Minibinder design against a peptidoglycan-binding domain

The target is a peptidoglycan-binding domain-containing protein from Streptomycetaceae.

Target sequence: MRTLFTGITRKAGIAVAAAGIATGIMAGTATASTSAGWIGPGQTNNSHGVWCVQAAINASPVPTPILDEDGRYGSKTEAGIKAFQKYYHLTTNGKADGIVGPKTGNKVWDLDDNSTYCYTYVPTTY

Starting binder sequence: QSEEEKLMDKLLIQKVAYKIAKEEGIPFKYSKKGNGIILESKEDFYKVVEIASELLPDFSKKEIKEIIAEENPELFEELQ

Backbone model:
């Protein structure tokens, strides 16, 4: 039994509820993630945060080209973010804006396995 | 099959190859111009194809091989 595609072949690979409850509780978490720079056109684009976004998109079931996990925000990464937002309904007025704020960041961090590293650099509401 | 559906199929297969390489510890580089990964050897390439064909029964092994090979032209230069 191969489980490499839990996101693609197993839509019930919804660890979302568990991730939001189990890890976002820690007292120290509010200071890093809530103050993390945003990612997108004209945003801070911290290289560690961009890397976390790229890794999450590559791990996701969203049909995108495999992004260079190089921490550099470019057109391929922007297109990947927009596809990711459309797939997960993380849009504003029906449009994917290519900007990773806390709403999109929550899903990115979930796909990064609630990594403490990515919590530091990806904006979330947790 | 529409052009969009063909693209989606290719992207799916490339994402499978990426996940296989990651999980099996197979070294790879990112394709700067393409959609997938660049493997270091023919042995690694065929290993990825074999595993992918088991995971993607809706696609023939030949089809999977051809799509993954699109990102690996240098592995097969001497084969014409």

Every structure and binding outcome here is a computed prediction, and none is a measurement.

Trial 1 makes Y30E, E54Q and L56K, and the predicted binding call is a large loss. The binder's Tyr30, in a loop, lies along target residues Ile66 to Glu69 and hydrogen bonds to Glu69, whereas the other two positions only graze the target. The variant has no reliable pose. Plausibly, glutamate gives up the ring's packing and is repelled by the target's Asp68 and Glu69.

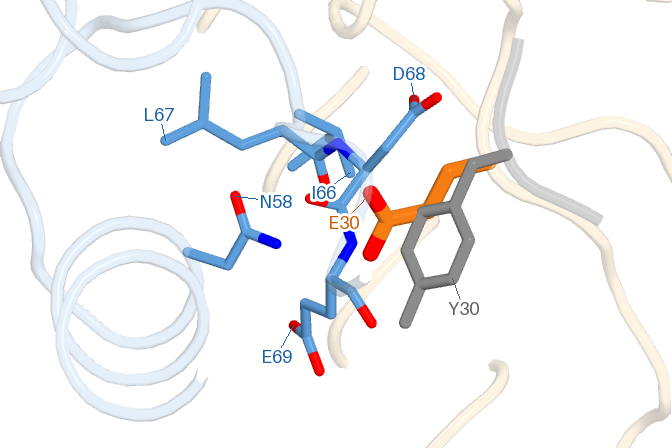
Y30E on the earlier pose near target Ile66 to Glu69, with the old side chain gray, the new one orange and target residues blue. Dashes in these pictures mark polar contacts in a single prediction; the text follows the consensus of the predictions, so the two can differ.

In trial 2, K19I with I51P leaves the predicted hold about as it was. On the binder's first helix, Lys19 only brushes target Ala59, while Ile19 packs against target Ile8 and Ala12 in a shifted pose. Pro51, in the second helix, makes no lasting contact. The starting design remains the baseline.

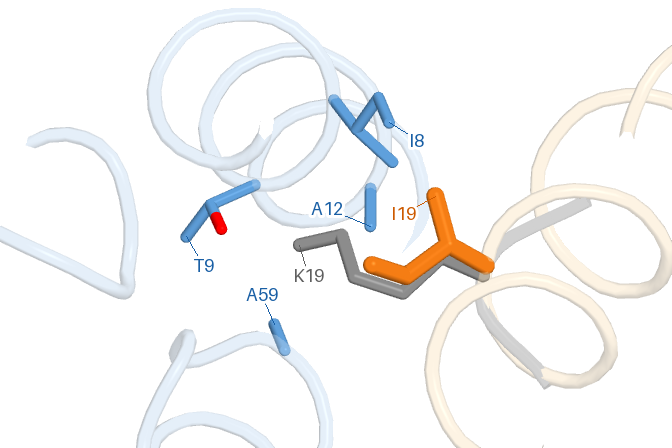
K19I with target Ile8, Thr9, Ala12 and Ala59.

Trial 3 examines L11V with G36F, and the result is a large predicted loss, with no dependable pose. The binder's Leu11 rests on target Pro63, Thr64 and Pro65, and its Gly36 skims target Ile66. Valine may be too short to cover that patch, or phenylalanine may crowd the loop.

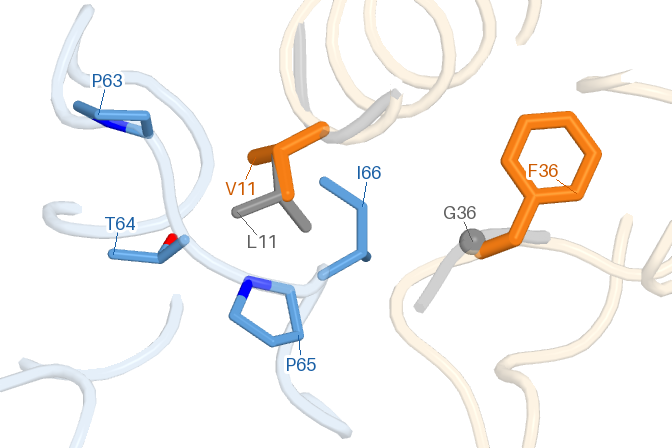
L11V and G36F on the earlier pose, with target Pro63 to Ile66.

Trial 4, K15F with N35L, is predicted to be far weaker than the baseline and yields no credible pose. The binder's Lys15 hydrogen bonds to target Thr64 and the backbone of Ile57, Ser60 and Val62, bonds a phenylalanine side chain cannot make. The binder's Asn35 packs on target Pro65 and pairs with Ile66 backbone to backbone. Leucine could keep that pairing, so K15F is the likelier cause.

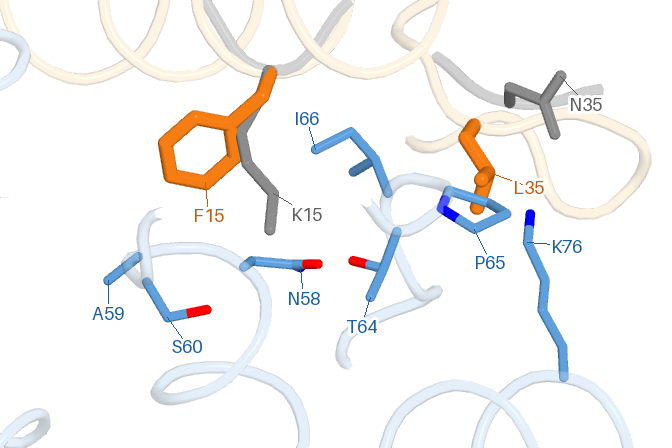
K15F and N35L on the earlier pose, with target residues including Ser60, Thr64, Pro65 and Ile66.

Think of trial 5, E23R with G34V, as a large predicted downgrade. The binder's Glu23 has no persistent contact, but its Gly34 backbone hydrogen bonds to target Lys76. No convincing pose emerges, perhaps because the loop needs a backbone shape that glycine allows and branched valine resists.

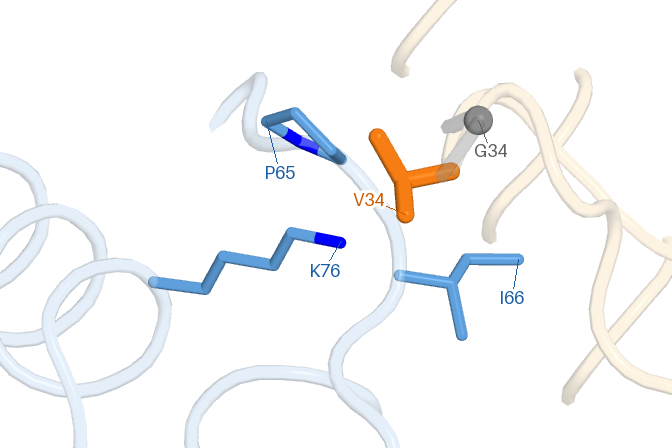
G34V with target Pro65, Ile66 and Lys76.

In trial 6, K22A with L55I is predicted to reduce affinity sharply. The binder's Ile55 packs against target Phe5 just as Leu55 does, but Ala22 loses the salt bridge from Lys22 to target Glu69. That missing charge pair is the more natural explanation.

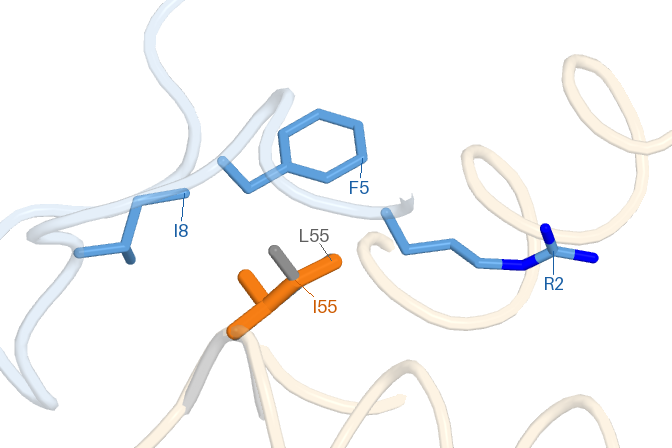
L55I with target Arg2, Phe5 and Ile8.

Trial 7 makes K19Q and E23A, and the predicted call is a gain. Where the binder's Lys19 only brushes target Ala59, Gln19 hydrogen bonds to the backbone of Asn58, Ala59 and Ser60. Position 23 has no steady contact either way. The pose shifts, costing the bonds from binder Lys15 to target Ser60 and from binder Ser31 to target Lys76. The amide, which both donates and accepts hydrogen bonds, probably repays that cost, though its effect is not isolated. Both substitutions enter the baseline.

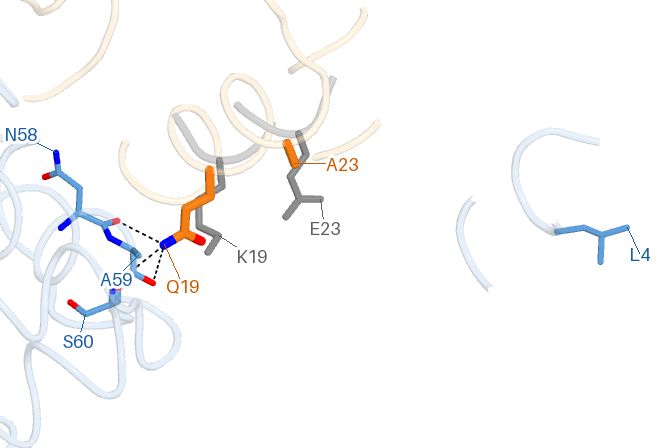
K19Q and E23A with target Asn58, Ala59 and Ser60.

In trial 8, Y18R with Q19L leaves the predicted hold far looser, without a trustworthy pose. The binder's Tyr18 packs against target Asn58 and Ile66 and hydrogen bonds to Glu69. Arginine offers a complementary charge but no aromatic ring, and leucine cannot make the hydrogen bonds of the binder's Gln19. Either change could be responsible.

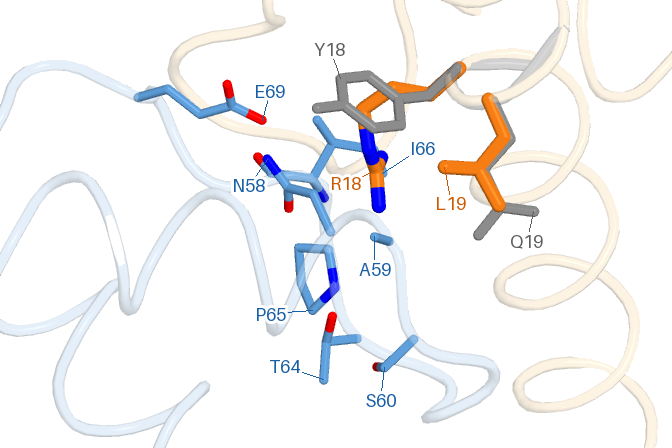
Q19L and Y18R on the earlier pose, with target residues including Asn58, Ala59, Ser60, Ile66 and Glu69.

Trial 9 examines N35Y, E54K and E66N, and the result is a predicted loss. The binder's Tyr35 keeps the packing on target Pro65 and the backbone bond to Ile66, and binder positions 54 and 66 stay clear of the interface. Binder Lys15 even regains its bond to target Ser60. The contacts do not explain the decline.

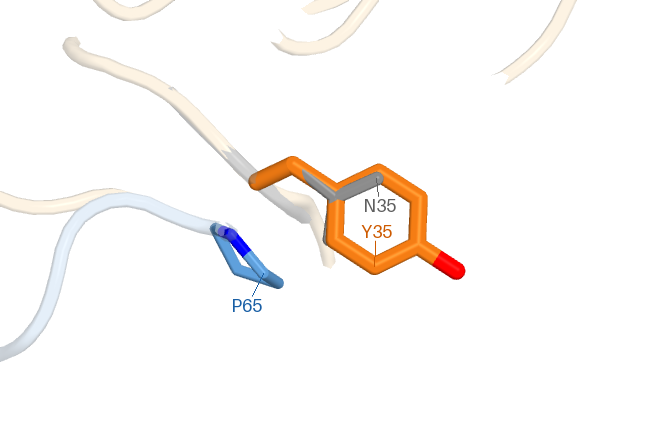
N35Y with target Pro65.

Trial 10, Y30K with G36I, is predicted to be much weaker than the baseline. The binder's Lys30 forms a salt bridge with target Asp68 and a hydrogen bond to the Ile66 backbone, but loses the tyrosine's packing on Leu67 and Glu69. Ile36, like glycine, only skims the target. Meanwhile binder Asn35 loses its backbone bond to target Ile66, and binder Lys15 loses packing. A new charge pair apparently cannot compensate for disturbed neighbours.

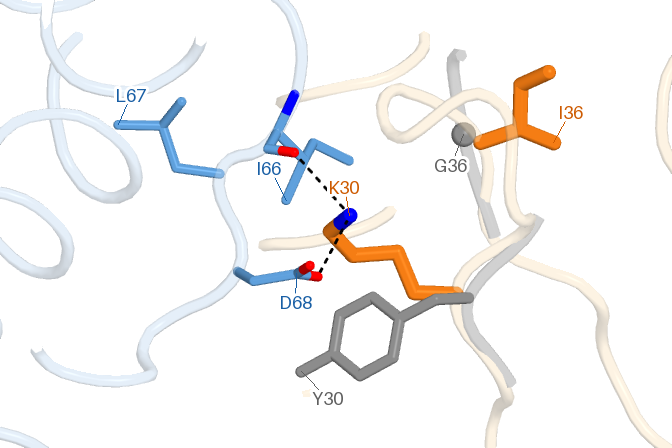
Y30K and G36I with target Ile66, Leu67 and Asp68.

Think of trial 11, L12K, Q14N and N35Y, as a predicted upgrade. Binder position 12 has no steady contact before or after, position 14 still grazes target Ile66, and Tyr35 preserves the contacts of Asn35. The visible gain is elsewhere, in a restored salt bridge from binder Lys32 to target Asp68. Since N35Y also appears in the weaker trial 9, it cannot simply take the credit. All three substitutions join the baseline.

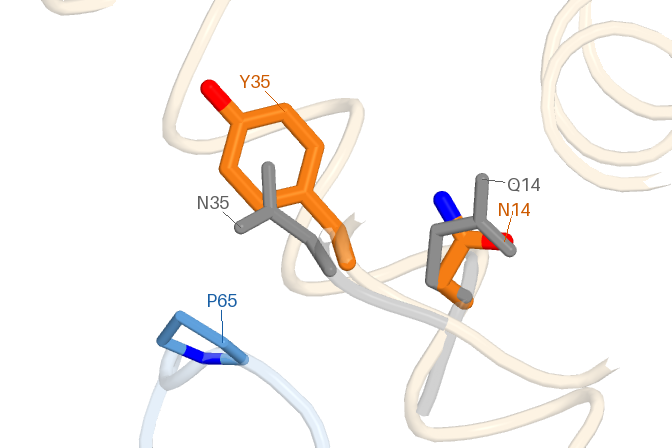
N35Y and Q14N with target Pro65.

In trial 12, Y30H, K32R and G36W together are predicted to reduce affinity greatly, and no reliable pose is found. In the binder's loop, histidine offers less surface than Tyr30, arginine reshapes the partner of target Asp68, and tryptophan adds great bulk near target Ile66. These effects cannot be separated.

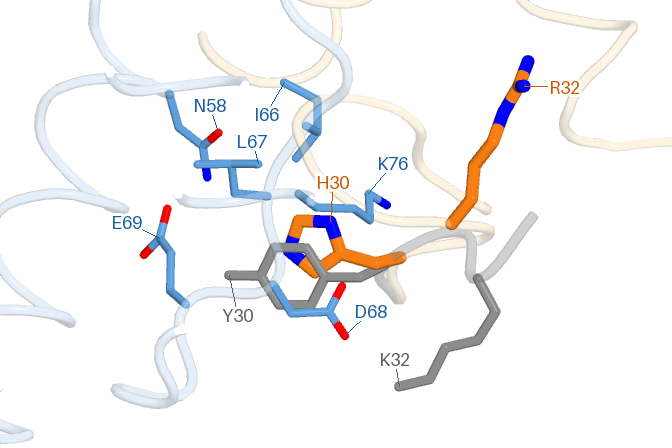
Y30H and K32R on the earlier pose, with target residues including Ile66 to Glu69.

Trial 13 makes M8L and Y18R, and the predicted call is a large loss. The binder's Met8 packs on target Pro63, and leucine is a fairly conservative replacement. As in trial 8, the pose becomes uncertain when Y18R is present, suggesting that the ring against target Asn58 and Ile66 matters more than a charge near Glu69.

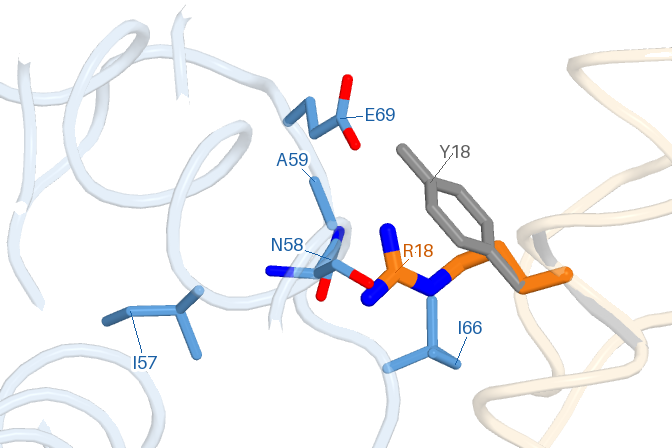
Y18R on the earlier pose, with target residues including Asn58, Ile66 and Glu69.

In trial 14, K15R, Y18F and I37V leave the predicted hold looser. The binder's Arg15 extends the lysine's backbone bonds to target Asn58, Ser60 and Thr64. Phe18 keeps its packing but, lacking a hydroxyl, loses the bond to target Glu69, and Val37 gives up a faint touch on target Ile66. The lost hydroxyl may outweigh the new bonds, or arginine may simply fit less well.

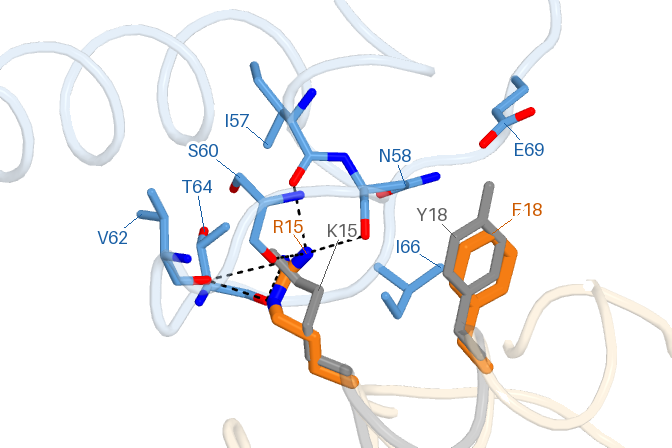
K15R and Y18F with target Ile57, Asn58, Ser60, Val62, Thr64, Ile66 and Glu69.

Trial 15 examines L11Y, Q19K and G36A, and the result is a large predicted loss with no settled pose. Tyrosine may be too bulky where the binder's Leu11 meets target Pro63 to Pro65, and alanine adds a methyl group near target Ile66. Q19K removes the glutamine's backbone bonds, but the starting design docks with Lys19, so that reversion alone seems insufficient.

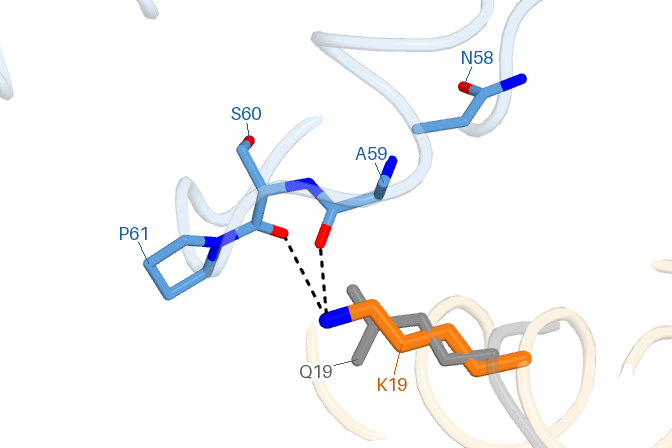
Q19K with target Asn58 to Pro61.

Trial 16, K15R with Q19L, is predicted to be far weaker than the baseline. The pose shifts, and the binder's Arg15 again bonds widely along the target backbone. Leu19, however, only grazes target Asn58 and Ala59, where glutamine makes hydrogen bonds. This supports a polar side chain at position 19 in this pose, although arginine may share the blame.

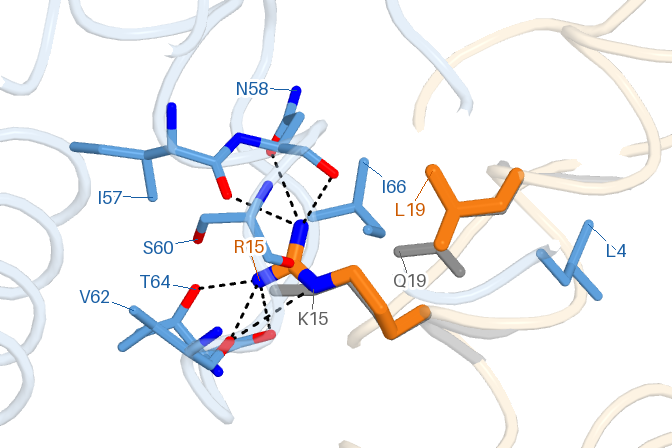
K15R and Q19L with target residues including Ile57, Asn58, Ser60, Val62 and Thr64.

Think of trial 17, Y18F with Y30E, as a large predicted downgrade. The binder's Phe18 again loses the bond to target Glu69, and Glu30 trades broad packing for a like charge beside target Asp68. Binder Tyr35 comes away from target Pro65 and Ile66, and binder Lys15 stops packing on Ile66. Repulsion plausibly pushes the loop off, consistent with trial 1.

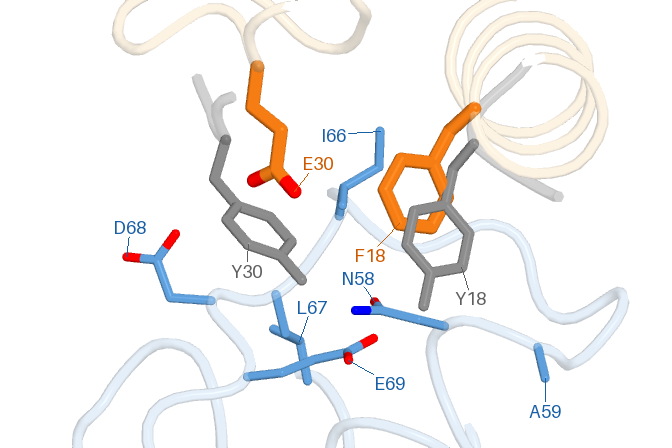
Y30E and Y18F with target residues including Ile66 to Glu69.

The best design overall comes from trial 11 and carries L12K, Q14N, K19Q, E23A and N35Y. It is predicted to bind far better than the start, with a confidently modelled interface.

Final binder sequence: QSEEEKLMDKLKINKVAYQIAKAEGIPFKYSKKGYGIILESKEDFYKVVEIASELLPDFSKKEIKEIIAEENPELFEELQ

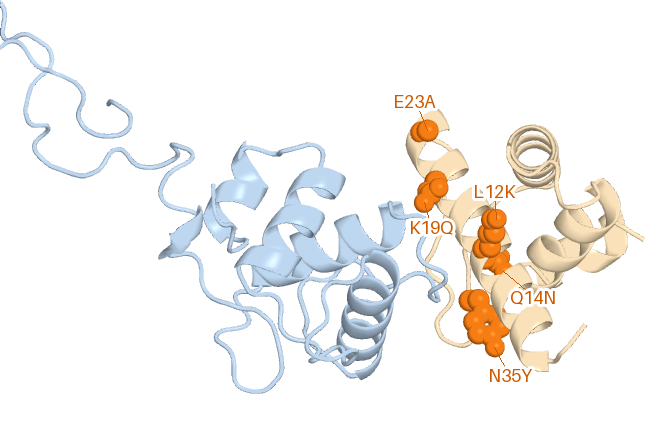
The final complex, with the target pale blue, the binder pale orange and side chains that differ from the start as orange spheres.

The predictions favor a binder that grips the target from Ile57 to Glu69 with a helix and a loop. On the binder's helix, they favor nonpolar Met8 and Leu11 against the target's proline-rich patch, Lys15 and Gln19 bonding to exposed target backbone, and Tyr18 with both ring and hydroxyl. The target's acidic Glu69 and Asp68 suit binder Lys22 and Lys32, respectively. In the binder's loop, the predictions favor Tyr30 for broad packing, a backbone bond from position 35 to target Ile66, and glycine at 34 and 36.

They disfavor an acid at binder position 30, charged replacements for Tyr18 or Tyr30, nonpolar replacements for Lys15 or Gln19 in this pose, and added bulk at the loop glycines. Because every trial combines substitutions, these preferences remain inferences.